A tyrosine on a β-strand, flanked by an isoleucine, a threonine and a valine, marked the site studied on the bifunctional (p)ppGpp synthetase/guanosine-3',5'-bis(diphosphate) 3'-pyrophosphohydrolase from Pseudomonadota. The sequence used may represent a single domain, and the binder was a 121-residue nanobody, numbered sequentially along its chain. All structures and effects reported here were predicted by a structural model and, although likely, remain unverified.

Target sequence: VQWGEELNRRFDCRIRLLINNEKGILARVAAEIGESDGNITYVGMDEDDENMMTQLRFTIQVKDRVHLAHLIRNLRRVAGVNRVERERS

Starting nanobody: QVQLQESGGGVVGPGGSLRLACAFSGRTFEITQLAWFRQTPGEERDFVAAIFYRFDFTSYGDFVEGRFTITRDNAKNTVNLQMNFLKPEDTADYYCAAYDHRVGGGEPYYWGQGTQVTVSS

Computed backbone of the complex, before any changes:
């Protein structure tokens, strides 16, 4: 629901990415979030050597749901990113 | 456990500068992310800046507009927030916060007591 009087206030969203285990992937993902105008407040990483995949979790500040959708779309285009999902926690 | 203590707050005129410090102690080797938040009475805490040691990058809230810089001093176990070109809107209590990745959730778990910054017009 809208709060009206805080139109410029961002809100926190959590996203989860499944990425290849390769050098520089985290830097590329973080750079894309910043270029897409997201503010990263938290990053977590769960490594799984057996699957050659890494799970990244971010808490990011975004302006609205449209902004989040664009950011997610941009992240899906990053080389080595296999999946991007919003967490509903 | 992790303990956080802020210092460096005070009163300054518009356009002035302040340097906040957050000293952390306890299980400091597990601290990989630290953030600054601020709060005015009656409002929720607002994100100011974060530093992510393991990943060698920083992030800032929109209102910072390039005026603040977060840095770490490894020798002193402190994280500093250099605040330049201060505006009356920056008046707030500033809090240092740390995460505990064992708890999950992606929200700060440890908080300092806060340090007051007042920018008087």
């Amino acid at each position: 629901v809208q709060w009206g009087e805080e139109l410029n206030r961002r809100f926190d969203c959590r996203i989860r990415l499944l990425i290849n285990n390769e050098k520089g992937i985290l830097a590329r993902v973080a750079a894309e979030i910043g270029e897409s105008d997201g503010n990263i407040t938290y990053v977590g990483m769960d490594e799984d050597d057996e699957n050659m995949m890494t799970q990244l979790r971010f808490t990011i500040q975004v302006k609205d749901r449209v902004h989040l959708a664009h950011l997610i779309r941009n992240l899906r285009r990053v080389a080595g990113v296999n999946r991007v999902e919003r967490e509903r926690s | 456990q992790v303990q956080l203590q802020e210092s460096g707050g005070g009163v300054v005129g518009p356009g002035g500068s302040l340097r906040l410090a957050c000293a952390f102690s306890g299980r400091t080797f597990e601290i990989t992310q630290l953030a600054w938040f601020r709060q005015t009475p009656g409002e929720e805490r607002d994100f100011v800046a974060a530093i992510f040691y393991r990943f060698d990058f920083t992030s800032y809230g929109d209102f910072v507009e390039g005026r603040f810089t977060i840095t770490r001093d490894n020798a002193k176990n402190t994280v500093n927030l250099q605040m330049n070109f201060l505006k009356p809107e920056d008046t707030a209590d500033y809090y240092c916060a740390a995460y505990d990745h064992r708890v999950g959730g992606g929200e700060p778990y440890y908080w300092g007591q806060g340090t007051q910054v007042t920018v008087s017009s």

That tyrosine was the target's Y42. In the starting model, the nanobody's Q33 (CDR1), F52 (CDR2) and Y99 (CDR3) gathered around it, while F55 and F57 of CDR2 reached the neighboring helix. Acidic framework residues paired with the target's R9 and R10. Each mutant was built from and compared with the best design so far, termed the reference, which was initially the starting nanobody.

H101S, in CDR3, left predicted affinity essentially unchanged. The histidine had only grazed the target's Y42, and the serine made no lasting contact, so little appeared to depend on this side chain. The change was not retained.

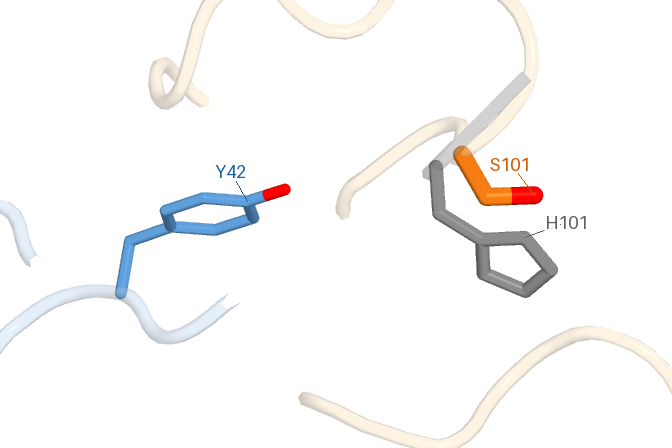
H101S beside the target's Y42, with the old side chain in gray, the new one in orange and target residues in blue. Here and below, any dashes link polar atoms that lie close in one sampled model; the description keeps to bonds found in a majority of the models.

With F57L/Y99I, predicted affinity fell. F57 had rested on the target's A30 and I40, while Y99 had lain against Y42 and hydrogen bonded to the backbone of T41. The mutant could not be placed reliably. Both changes removed an aromatic ring, and isoleucine has no hydrogen-bonding side chain, but their effects could not be separated.

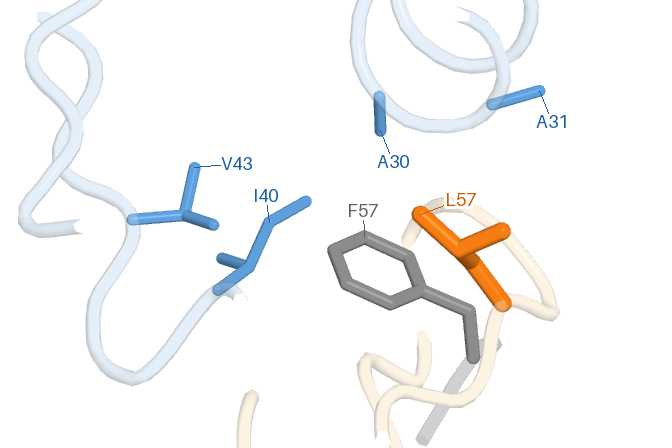
F57L with target residues A30, A31, I40 and V43.

The CDR2 mutant R54Y/S59Q was strongly disfavored by the calculation. R54 had been marginal, just reaching the target's M45, whereas S59 had sat against I40 and hydrogen bonded to its backbone. No dependable model of the complex emerged. Glutamine may have been too long for the serine's place, although the tyrosine could also have contributed.

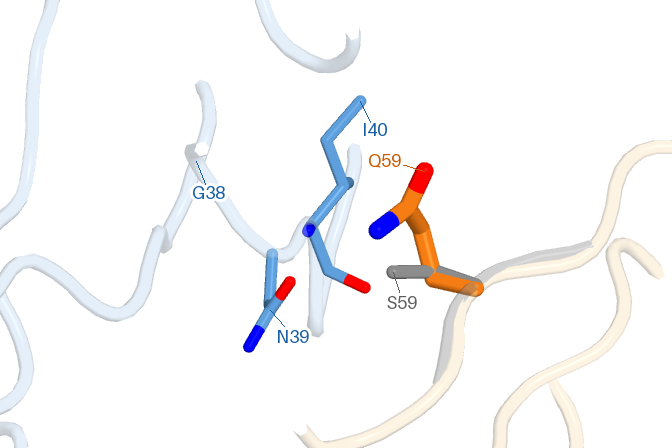
S59Q overlaid on the reference pose, with target residues G38, N39 and I40.

Predicted binding was much weaker for Q33A/S59A. Q33 had contacted the target's Y42 and V43 and hydrogen bonded to the V43 backbone, much as S59 had to that of I40. Alanine can make neither side-chain bond, so the mutant, whose placement was uncertain, had presumably lost its hold at both ends of this strand segment.

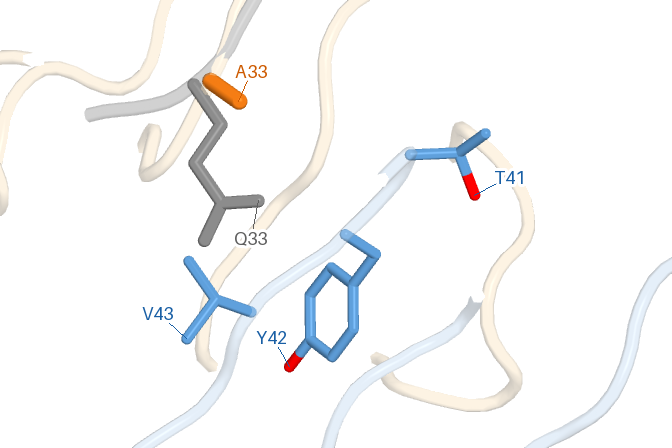
Q33A overlaid on the reference pose, with target residues T41, Y42 and V43.

G106D, in CDR3, made no appreciable difference to predicted affinity. The glycine had offered a backbone hydrogen bond to the target's T59. Aspartate also bonded to T59, contacted Y42 and formed a salt bridge with R14. However, the nanobody's G105 lost its backbone bond to R14 and Q33 no longer pressed against V43, which may have offset the gains. The reference was kept.

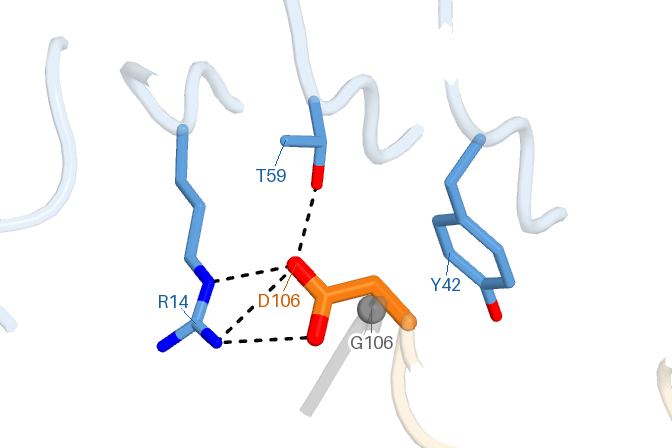
G106D with target residues R14, Y42 and T59.

For F55L/G106L, predicted affinity dropped sharply. F55 had covered a hydrophobic patch formed by the target's L26, V43 and M45, and G106 had bonded to T59 through its backbone. The model gave no trustworthy arrangement for the mutant. Leucine may have filled the patch less well than phenylalanine, but the change at 106 could not be excluded as the cause.

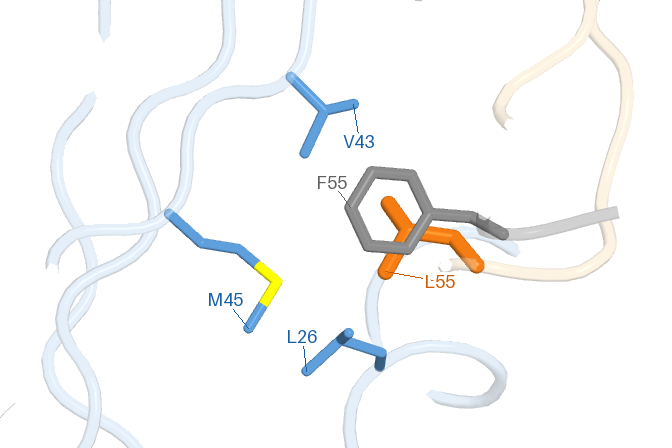
F55L with target residues L26, V43 and M45.

Y99D, in CDR3, raised predicted affinity substantially and became the reference. The aspartate stayed against the target's Y42 and hydrogen bonded to it, replacing the tyrosine's bond to the T41 backbone. The nanobody's P108 also came to rest on Y42, although E107 lost its salt bridge with R14 and Q33 its packing on V43. A short carboxylate is a good partner for a tyrosine hydroxyl, and its smaller size may have let the loop settle around the ring.

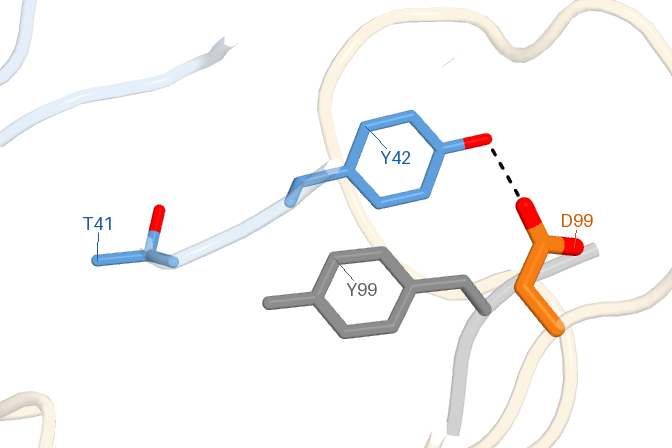
Y99D with target residues T41 and Y42.

Predicted affinity was lower with D99E/R102P, both in CDR3. Glutamate still lay against the target's Y42 but lacked the aspartate's hydrogen bond. At 102, a glancing contact with Y42 gave way to equally slight ones with G44, M45 and D46. The extra methylene may have misplaced the carboxylate, and proline may have constrained the loop, but neither change was tested alone.

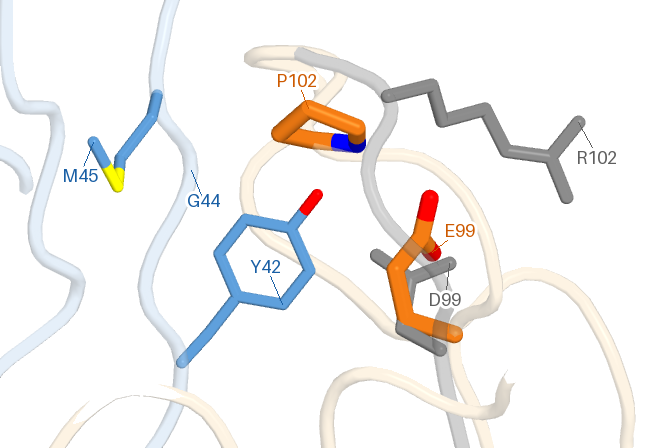
D99E/R102P with target residues Y42, G44 and M45.

The calculation heavily disfavored F52V/G104Y. F52 had spanned the target's strand from I40 to V43, whereas G104 in CDR3 had only brushed Y42. No reliable binding mode was found. Valine probably could not cover the same surface as the ring, and a bulky tyrosine in place of glycine may also have disturbed CDR3.

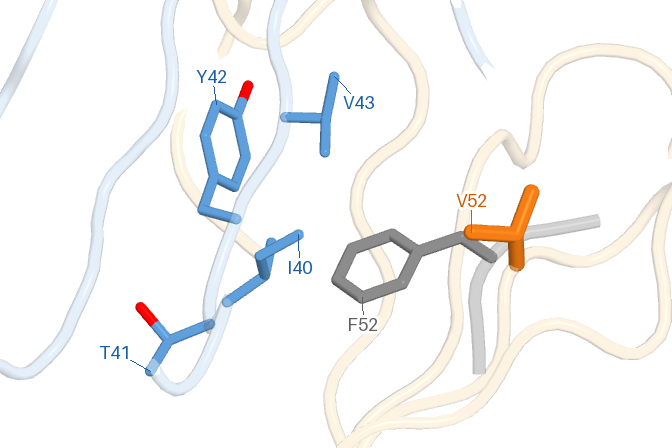
F52V overlaid on the reference pose, with target residues I40, T41, Y42 and V43.

A50K/S59R, in CDR2, gave far weaker predicted binding. A50 had lain just within reach of the target's I40 and T41, and S59 had bonded to the I40 backbone. The mutant's position on the target was unresolved, plausibly because two long, positively charged side chains did not fit where small ones had faced the strand.

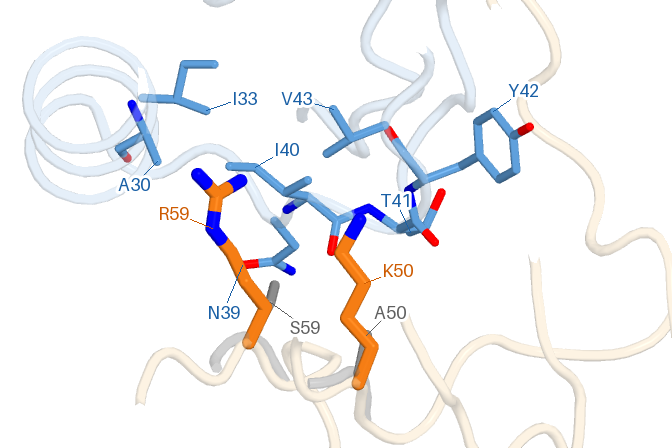
A50K/S59R overlaid on the reference pose, with target residues A30, I33 and N39 to V43.

When G105S/G106W was introduced into CDR3, predicted affinity rose, and this mutant became the reference. The tryptophan kept the backbone bond to the target's T59 and spread across R14, I15, R16, R57, F58 and E87. S105 contacted Y42, and its backbone bonded to the target's R57, whereas the glycine's had bonded to R14. The backbone of the nanobody's R102 also engaged R57. An indole can stack against arginine side chains, which may explain the gain, although the serine's share was not determined.

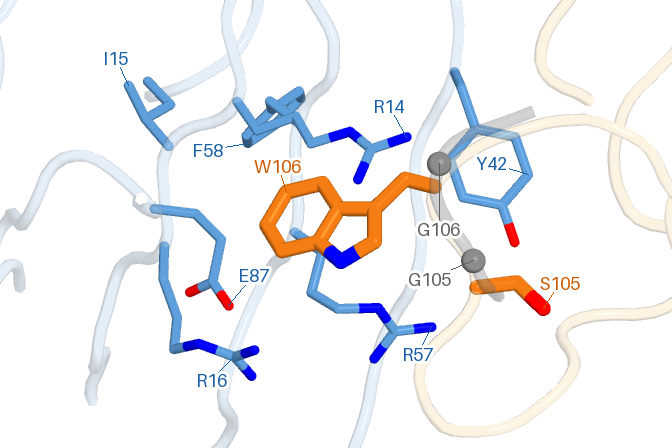
G105S/G106W with target residues R14, I15, R16, Y42, R57, F58 and E87.

Predicted affinity was about the same after P108Y, in CDR3, and the change was not adopted. The tyrosine preserved the proline's contact with the target's Y42, extended onto T41 and bonded to its backbone. Elsewhere in the nanobody, E107 regained its salt bridge with R14 and S105 exchanged packing on Y42 for a hydrogen bond, but Y60 lost its backbone bond to N39. The additional contacts thus brought no evident net benefit.

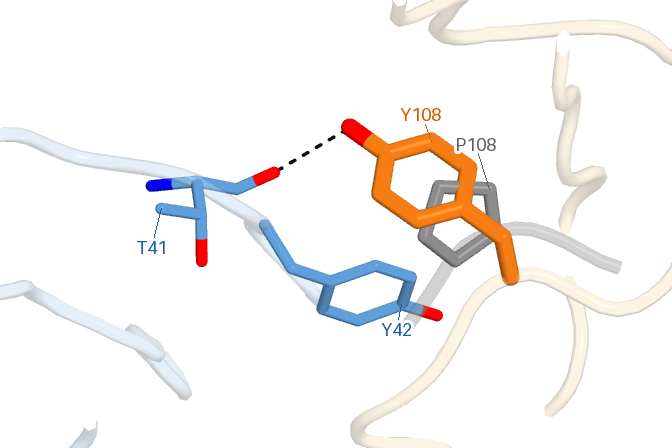
P108Y with target residues T41 and Y42.

F57Y, in CDR2, lowered predicted affinity. The ring stayed on the target's I40 but left A30, and the tyrosine bonded to N39 and the I40 backbone. The nanobody's D62 lost its own bond to N39, while S59 and F47 lost packing on I40 and Q61, respectively. New contacts from R54, F55 and D62 apparently did not compensate. In this orientation, the hydroxyl may have competed with existing interactions.

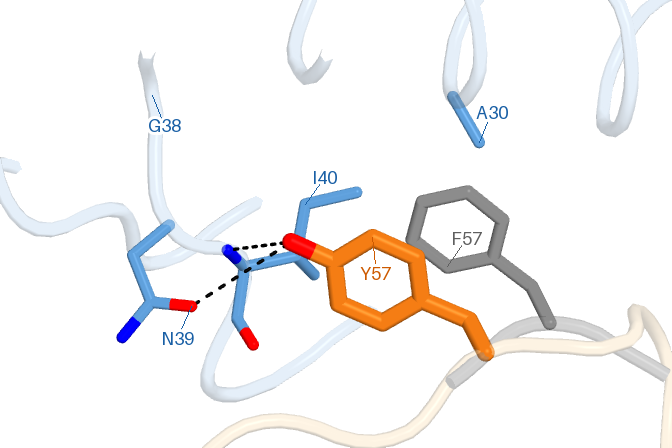
F57Y with target residues A30, G38, N39 and I40.

S59N, in CDR2, caused a large fall in predicted affinity. The serine had fitted against the target's I40 and bonded to its backbone, whereas the asparagine mutant yielded no credible pose. Because this change was made alone, it showed that even a modestly larger polar residue was poorly tolerated, suggesting a need for the serine's particular size and bonding geometry.

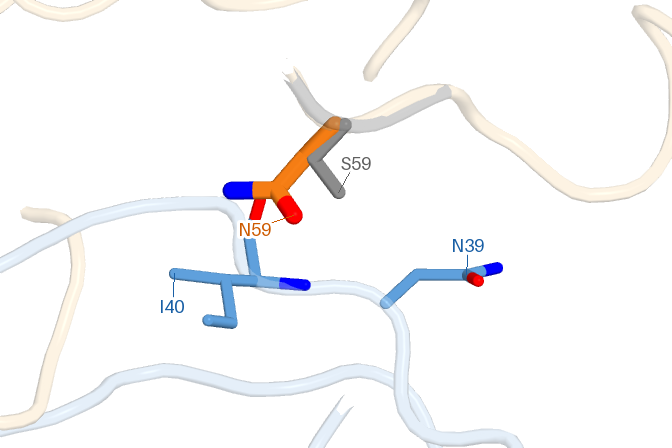
S59N overlaid on the reference pose, with target residues N39 and I40.

Predicted binding was stronger for Y53F/F57Y, in CDR2, which became the reference. Here Y57 retained the phenylalanine's packing on the target's A30 and I40 and added a hydrogen bond to the A30 backbone. Position 53 had no persistent target contact as either residue. Since F57Y alone had been disfavored, Y53F may have acted indirectly through the loop's shape, but the contacts did not reveal how.

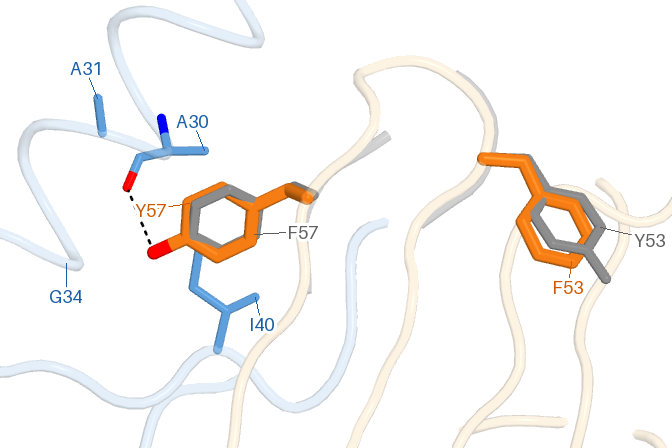
Y53F/F57Y with target residues A30, A31, G34 and I40.

With W106E, in CDR3, predicted affinity fell. Glutamate contacted the target's R14 and formed a salt bridge with it, but gave up the rest of the tryptophan's broad footprint and lay close to the like-charged E87. The backbone bonds from the nanobody's R102 and S105 to the target's R57 also disappeared. As with G106D, pairing an acid with R14 brought no gain, and wide aromatic coverage appeared to suit this patch better.

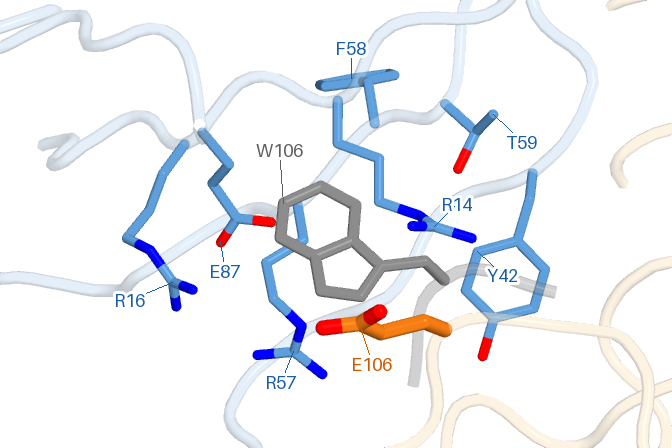
W106E with target residues R14, R16, Y42, R57, F58, T59 and E87.

The best design overall carried Y53F/F57Y/Y99D/G105S/G106W. Its predicted affinity was much higher than that of the starting nanobody, and its interface was modelled with confidence.

Final nanobody: QVQLQESGGGVVGPGGSLRLACAFSGRTFEITQLAWFRQTPGEERDFVAAIFFRFDYTSYGDFVEGRFTITRDNAKNTVNLQMNFLKPEDTADYYCAADDHRVGSWEPYYWGQGTQVTVSS

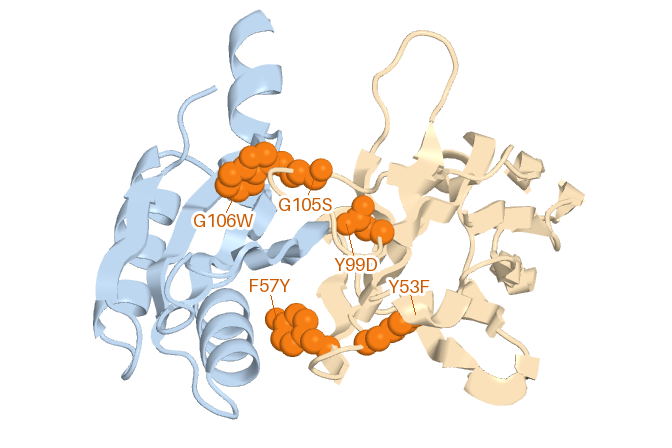
The final complex, with the target in pale blue, the nanobody in pale orange and side chains differing from the start as orange spheres.

Overall, the predictions favored a binder that gripped the target's I40 to V43 strand and covered the surfaces on either side. Along the strand, this meant a serine at binder position 59 and a short carboxylate at 99 bonded to Y42, supported in the model by Q33 and the F52 ring. On the helix side, the preferred design had aromatic residues at 55 and 57, with tyrosine at 57 favored only alongside F53. On the other side, a large aromatic at 106, accompanied by S105, suited the target's R14, R16 and R57. In the framework, F47 rested on the target's T41 and Q61, while Y60 bonded to N39 and D62 paired with R10, though these positions were not varied. The calculations argued against replacing the binder's S59 or exchanging W106 for an acid near the target's E87. Less certainly, because the changes came in pairs, they also disfavored shrinking Q33 or the rings at 52, 55 and 57, and lengthening the acid at 99.